# A helical minibinder against an AraC family regulator

The surface covered by the binder was a largely helical patch on an AraC family transcriptional regulator from the FCB group of bacteria. It ran along a helix rich in serine and alanine, through a glycine-containing turn, and into the start of the next helix. All structures and binding outcomes described here were computed, not measured.

Target sequence: MSSLHELVETFRQDLPSPDPAWPPMVQETVAYLHHHLFDPDFSVATLRDTLRLHDHNVSSVFAACLGSGIRAYVNRRRVEAAQMLLRQTTASITEVALAVGYANVSTFTQAFRRATGLTPTTYRQAQKK

Starting binder, 63 residues: MSEYIQRMYRDPEFRRATRRRLGISDRELDEIIAEFRRSGAADPDDEDDALDAFFAFARRRLQ

Computed backbone of the complex, before any changes:
């Protein structure tokens, strides 16, 4: 049986490549995010430092291209990965939360319910029917 | 509204990407921005929250 880490890595590798029509700084931002979105210490500040985007409006142009801001994008992808883990494993809700980059289950449950309308436990049970 | 957010609305790259995503003209973008400002939405502390609010407003306006 694949570990949570292996499943999360497969999810990350299957994320769509950046759209080549986007400005280069957005493409670079999406590529960076796809490598770091499950890091529990992810921050937009570190992203800006690493990509040397201090004097750019990367967040606004990102949102114009993607339809949502950078943190909303990260949360959406983390919740999508969590949905996959809830369907494919019997891991505890806490283990799932940590695997997709949340520091604690309370934060994860709030983000999950905001995105899906269901708690993680209810979501998993709904998948069994 | 913060000075940062006001400069953002004038940024050519932001405007071009937004027009392309929403399928609208510059004039229609100006109208949406003006309507969003008049809605009285308080500026959220978080830039991403402000951007999400703007695009949610724009989607409803264009339906």
């Amino acid at each position: 049986m694949s570990s949570l880490h292996e499943l999360v890595e497969t999810f990350r590798q299957d994320l769509p490549s950046p759209d080549p029509a986007w400005p280069p700084m957005v493409q670079e931002t999406v590529a960076y995010l796809h490598h770091h979105l499950f890091d529990p210490d992810f921050s937009v500040a570190t992203l800006r430092d690493t990509l040397r985007l201090h004097d750019h409006n990367v967040s606004s142009v990102f949102a114009a291209c993607l339809g949502s801001g950078i943190r909303a994008y990260v949360n959406r992808r983390r919740v999508e990965a969590a949905q996959m883990l809830l369907r494919q494993t019997t891991a505890s809700i806490t283990e799932v939360a940590l695997a997709v980059g949340y520091a604690n289950v309370s934060t994860f449950t709030q983000a999950f319910r905001r995105a899906t309308g269901l708690t993680p436990t209810t979501y998993r049970q709904a998948q069994k029917k | 509204m913060s000075e940062y957010i006001q400069r953002m609305y004038r940024d050519p790259e932001f405007r071009r990407a937004t027009r392309r995503r929403l399928g609208i003209s510059d004039r229609e973008l100006d109208e949406i921005i003006a309507e969003f400002r008049r809605s009285g939405a308080a500026d959220p502390d978080d830039e991403d929250d402000a951007l999400d609010a703007f695009f949610a407003f724009a989607r409803r306006r264009l339906q």

In the starting model, binder helices 2 and 4 lay across the target helix bearing S59, S60, A63 and A64. Binder R21 reached the target's turn at L66 and G67, while acidic binder residues around the start of helix 4 faced target R48 and R71. Each mutant was built on the best design so far and compared with it.

## The turn and the central helix

The first mutant combined R to Q at position 21 with L to V at position 51, and was favored by the calculation. Binder R21 had hydrogen-bonded to the backbone of target C65 and L66, whereas the glutamine bonded to that of A64, C65 and G67. An amide can both donate and accept hydrogen bonds, which may suit exposed main chain. On helix 4, the smaller valine stayed against target S59 and S60 but no longer reached A63. The whole pose also shifted, so neither substitution could be credited alone. Both were carried forward.

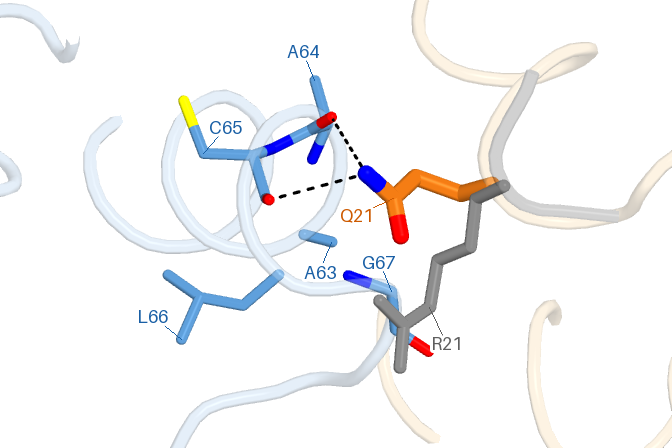
R to Q at position 21 beside target A63 to G67, with the old binder laid onto the new pose, the old side chain in gray, the new one in orange and target residues in blue. The close-ups each come from a single predicted structure, whose polar contacts are dashed; the description keeps to bonds found in a majority of the models.

E to D at position 47 gave a predicted gain and was kept. The glutamate had touched target N57 and hydrogen-bonded to S60, including its backbone. The aspartate preserved these contacts and added a bond to the backbone of target S59, so the shorter side chain probably placed its carboxylate better against the start of that helix. Nearby, binder D46 took over a salt bridge to target R48 from binder D48, which gained a backbone bond to target I70.

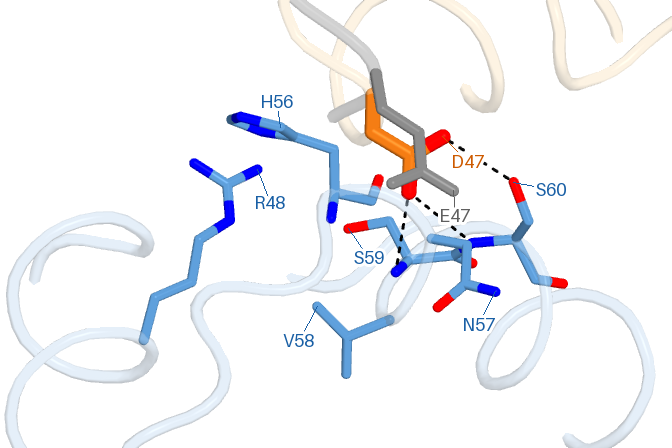
E to D at position 47, with target R48 and H56 to S60.

Three substitutions came next: Y to V at position 4, A to L at position 17 and D to T at position 52. The calculation favored the set, which became the best design so far. Binder A17 had reached only target A64, but leucine extended to P23 and C65 as well, a plausible benefit on this nonpolar patch. Position 4 moved its contact from target S60 to N57, and the threonine kept the aspartate's hydrogen bond to the backbone of target G69. Binder D46 now paired with target R71.

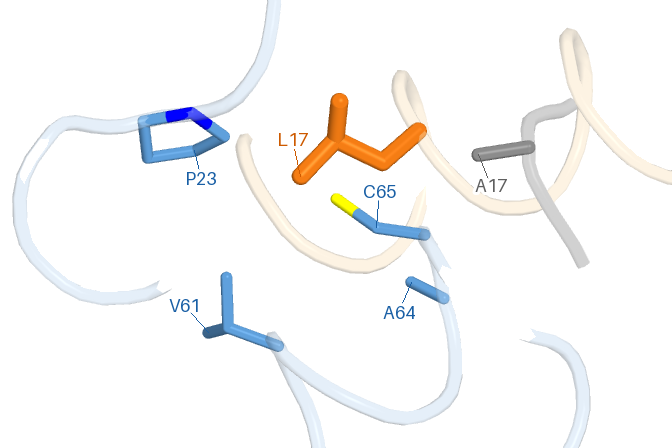
A to L at position 17, with target P23, V61, A64 and C65.

## Around target R71

D to K at position 46 produced a large predicted loss. The salt bridge from this binder loop to target R71 disappeared, and the lysine found no lasting partner. Binder D48 and D49 lost their bridges to R71 too. The three aspartates had apparently worked as a cluster around the arginine, and a positive charge in their midst seemed to upset the whole arrangement.

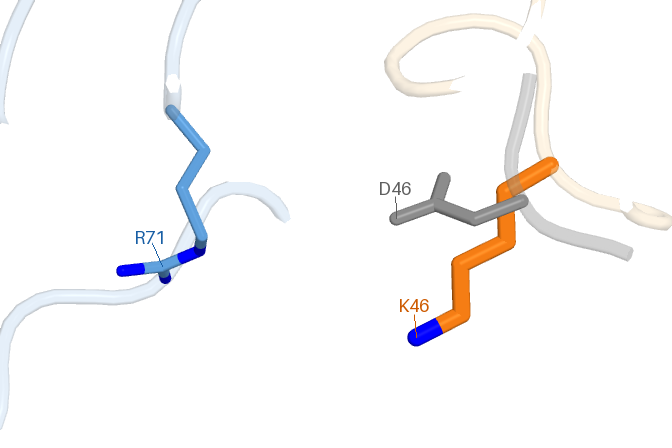
D to K at position 46, with target R71.

Another mutant carried V to N at position 4, F to L at position 14, D to N at position 48 and F to N at position 55. It was strongly disfavored, and the calculation could not place it on the target with confidence, so only the old contacts could be read. Binder D48 had bonded to target S59, the backbone of I70 and R71, and the charged end of R71. Binder F55 had covered target A63, A64 and G67, while F14 had met S60 and A64, and V4 had met N57. Losing both a well-connected charge and a hydrophobic cover was a likely cause, though the four effects were inseparable.

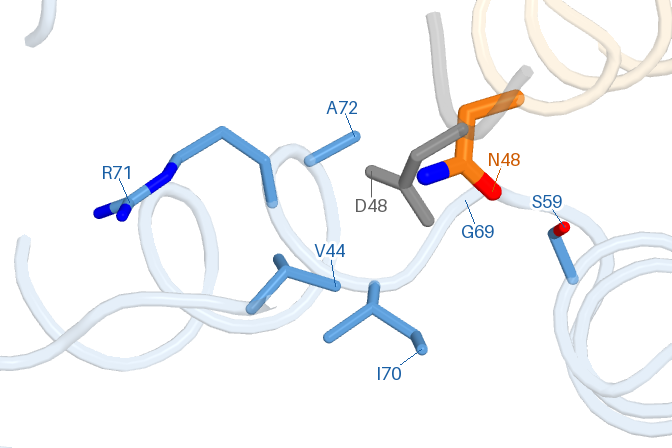
D to N at position 48, with target V44, S59 and G69 to A72.

## The surface around target A64

Pairing L to D at position 17 with Q to H at position 21 led to a predicted loss. Leucine had spanned target P23, A64 and C65, but the aspartate only grazed A64, and a carboxylate is a poor match for such a surface. The histidine rested along the turn and bonded to the backbone of target C65, replacing glutamine's bonds to A63 and A64. Either change could have contributed.

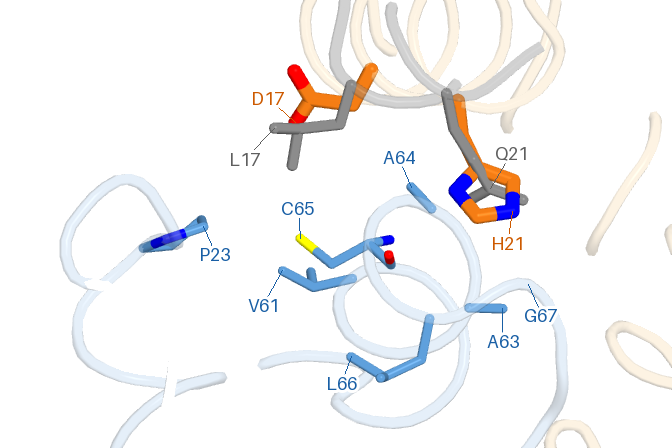
Q to H at position 21 and L to D at position 17, with target P23, V61 and A63 to G67.

The combination of D to S at position 47, F to W at position 55 and R to K at position 59 was heavily disfavored. The substituted positions offered little explanation. Position 47, by now only loosely near target R48 and S59, stayed that way. Tryptophan covered the same target residues as phenylalanine, and the lysine even gained a backbone bond to target G67. However, binder F14, L17 and Q21 each lost a contact, so the larger ring may have crowded helix 2.

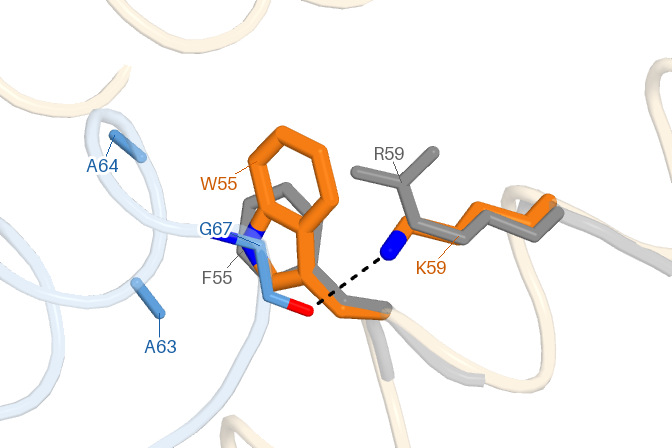
F to W at position 55 and R to K at position 59, with target A63, A64 and G67.

Restoring two starting residues, through L to A at position 17 and Q to R at position 21, brought a large predicted loss. The alanine kept target A64 but could not reach P23 or C65. The arginine bonded to the backbone of target C65 and lay against L66 and G67, without glutamine's bonds to A63 and A64. This supported leucine and glutamine as a pair without ranking their contributions.

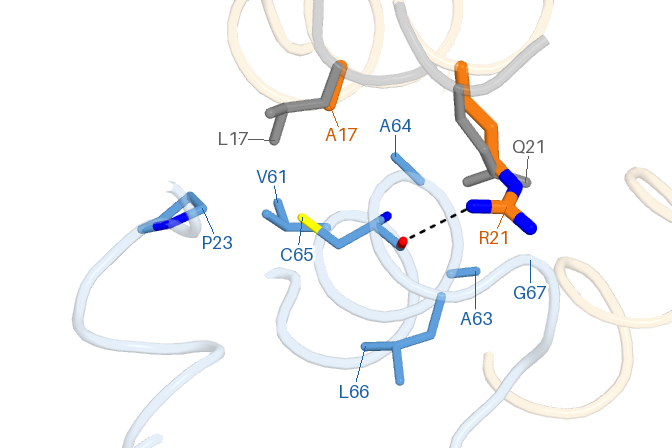
Q to R at position 21 and L to A at position 17, with target P23, V61 and A63 to G67.

With F to H at position 14, Q to R at position 21 and V to N at position 51, the predicted loss was again large. The histidine kept target S60 but lost A64, and the arginine once more bonded farther along the backbone, at C65 and L66. The asparagine gained a hydrogen bond to target S60 while giving up S59. Putting polar groups in place of two hydrophobic side chains may have cost more in shed water than that bond returned.

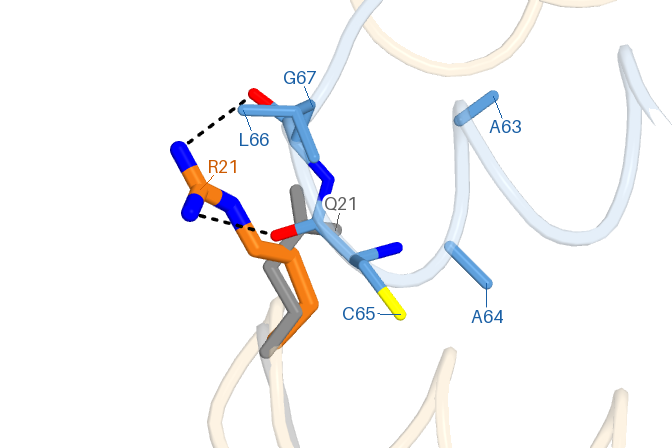
Q to R at position 21, with target A63 to G67.

## The flank at target S60 and V61

M to F at position 8 together with F to L at position 14 left the prediction essentially unchanged, and the pair was not kept. The new phenylalanine only brushed target S60, where methionine had made firmer contact. The leucine retained S60 and exchanged target A64 for V61. Binder Q21 lost its backbone bonds but came to rest against target G67, suggesting that those particular bonds were dispensable.

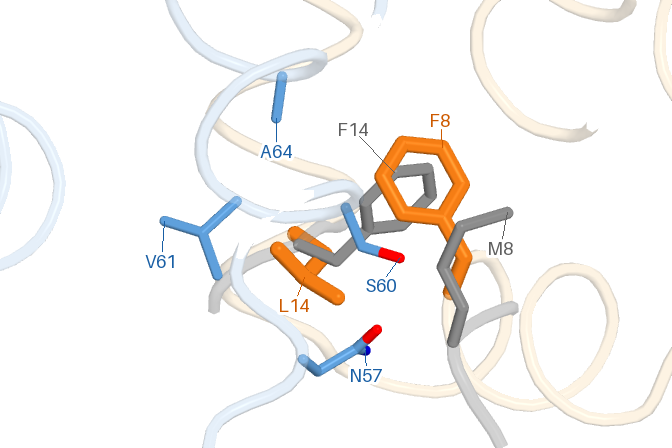
F to L at position 14 and M to F at position 8, with target N57, S60, V61 and A64.

The calculation disfavored E to Y at position 13. The glutamate had been at the fringe of target P23 and V61, and the tyrosine settled against P23, as aromatic rings often do with proline. Meanwhile binder M8 lost target S60 and binder Q21 lost its backbone bonds. The extra contact at the rim may have come at the expense of the fit elsewhere.

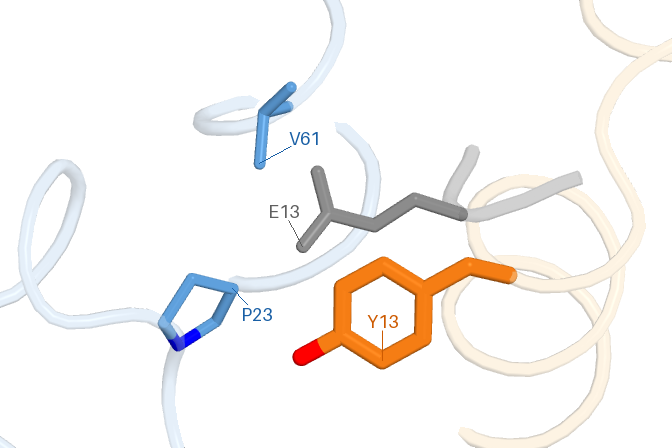
E to Y at position 13, with target P23 and V61.

A mutant with F to L at position 14 and R to V at position 37 showed a predicted gain and became the best design so far. The leucine left target S60 and A64 for the nonpolar V61, and binder M8 moved onto A64. Binder Q21 again traded its backbone bonds for contact with target G67. Position 37, on helix 3, made no lasting contact with the target in either form, so any effect there was probably indirect. Leucine 14 had already appeared in a mutant with no net change, which argued against crediting it alone.

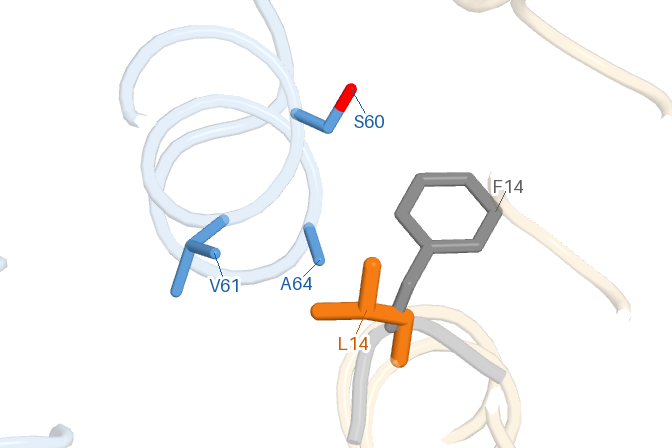
F to L at position 14, with target S60, V61 and A64.

## The flank and the outlying binder positions

M to F at position 8 with D to L at position 45 was disfavored by the calculation. Methionine had touched target S60 and A64, whereas the rigid ring lay against N57 and S60. Binder loop position 45 had no regular target partner before or after. Binder L14 and V51 both regained target S60, so the contacts gave no clear reason for the loss.

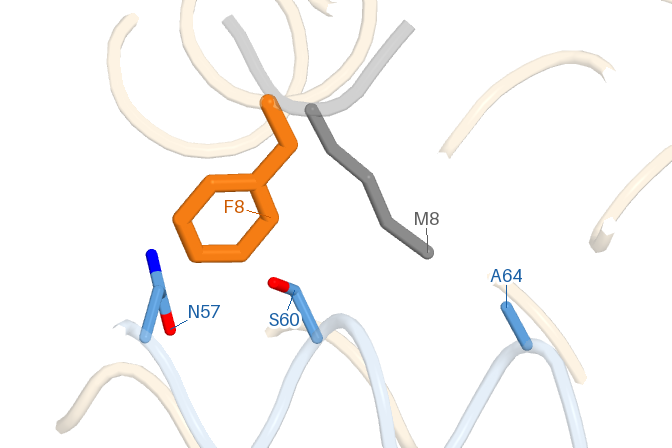
M to F at position 8, with target N57, S60 and A64.

R to A at position 38 with D to L at position 45 made no appreciable difference to the prediction and was set aside. Neither position engaged the target, and the interface contacts stayed as they were. This hinted that leucine 45 was not the main fault in the preceding mutant, although alanine 38 could have masked a cost.

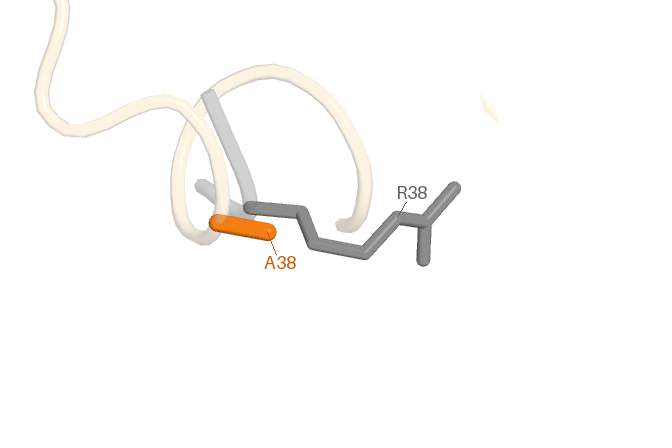
R to A at position 38, with no target residue close enough to be drawn.

Four substitutions were then combined: M to P at position 1, M to F at position 8, A to D at position 34 and A to D at position 56. The result was a predicted gain, and all four were carried forward. Only position 8 touched the target, keeping S60 and losing A64. Binder R7, L14 and Q21 gained contacts with target N57, S60 and A64 respectively, while binder L17 lost A64 and T52 lost A72. Given its mixed showing earlier, phenylalanine 8 was not an obvious cause. The substitutions away from the interface may have acted through the binder's shape or overall charge.

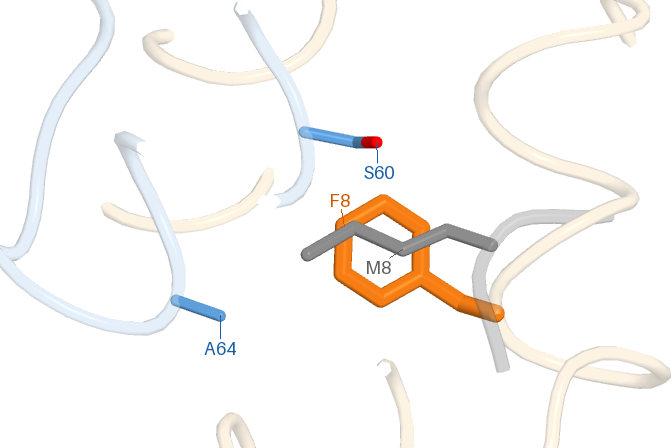
M to F at position 8, with target S60 and A64.

## Facing the central helix

L to D at position 14, V to L at position 51 and T to D at position 52 together caused a large predicted loss. The aspartate at 14 hydrogen-bonded to target S60 but gave up leucine's packing against S60 and V61. Positions 51 and 52 kept their partners, the former target S59, S60 and A63 and the latter the G69 backbone, although binder D48 loosened from S59. A charge at a hydrophobic position was the most visible suspect, but it was not tested alone.

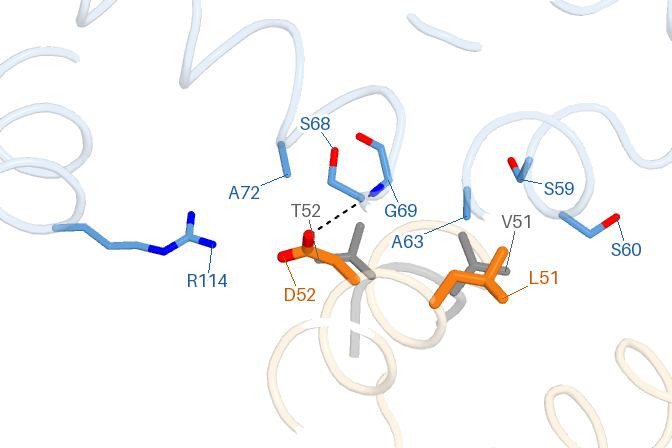
V to L at position 51 and T to D at position 52, with target S59, S60, A63, S68, G69, A72 and R114.

The calculation strongly disfavored L to K at position 14 combined with R to K at position 59. Lysine 14 bonded to target S60 and lay against A64, but lost V61. Lysine 59 gave up arginine's hydrogen bond to the backbone of target G67, and a new salt bridge from binder R20 to target D19 did not rescue the design. Charges of both signs at position 14 had thus accompanied large losses, consistent with a need for a nonpolar side chain there.

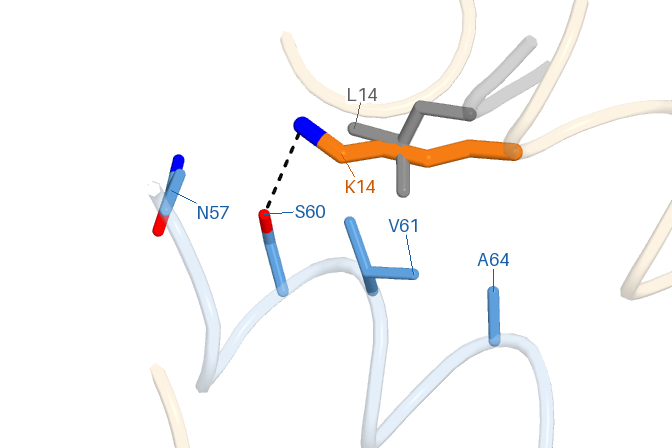
L to K at position 14, with target N57, S60, V61 and A64.

## What this surface asks of a binder

The best design overall was the mutant that introduced P1, F8, D34 and D56 on top of the earlier accepted substitutions. It showed a large predicted gain over the start, and its interface was modelled with confidence.

Final binder: PSEVIQRFYRDPELRRLTRRQLGISDRELDEIIDEFVRSGAADPDDDDDAVTAFFDFARRRLQ

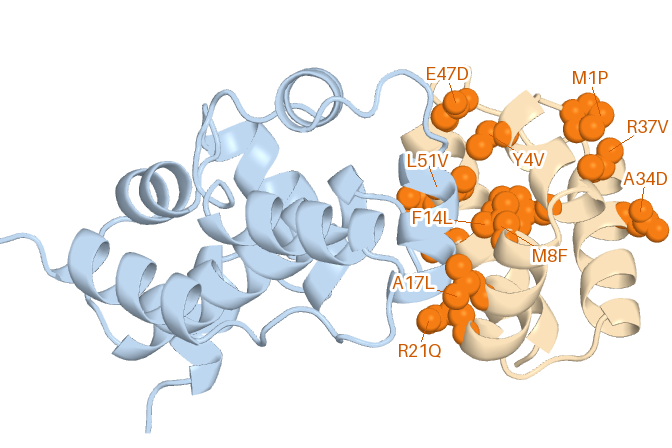
The whole final complex, with the target in pale blue, the binder in pale orange and the side chains that differ from the start as orange spheres.

The predictions favored acidic side chains at binder positions 46, 48 and 49 around target R71, with D48 also bonding to target S59 and the backbone of I70 and R71. Aspartate was preferred to glutamate at binder position 47, although it made no firm contact in the final model.

Across the middle, they favored moderately sized hydrophobic residues: binder L14 on target S60 and V61, L17 on P23 and C65, V51 on S59, S60 and A63, and F55 on A63, A64 and G67. Binder position 8 could take methionine or phenylalanine, depending on context. At the turn, the preferred designs had binder Q21 against target A64 and G67, with T52 and R59 bonding to the backbone of G69 and G67. Most of these preferences came from combined substitutions and were correspondingly less certain.

The clearest things to avoid were a positive charge at binder position 46 and tyrosine at 13, each disfavored on its own. In combinations, the predictions also went against polar or charged residues at binder positions 14, 17, 51 and 55, alanine at 17, arginine or histidine at 21, asparagine at 48, tryptophan at 55 and lysine at 59. They gave no support to trading hydrophobic cover of the central helix for a hydrogen bond to target S60.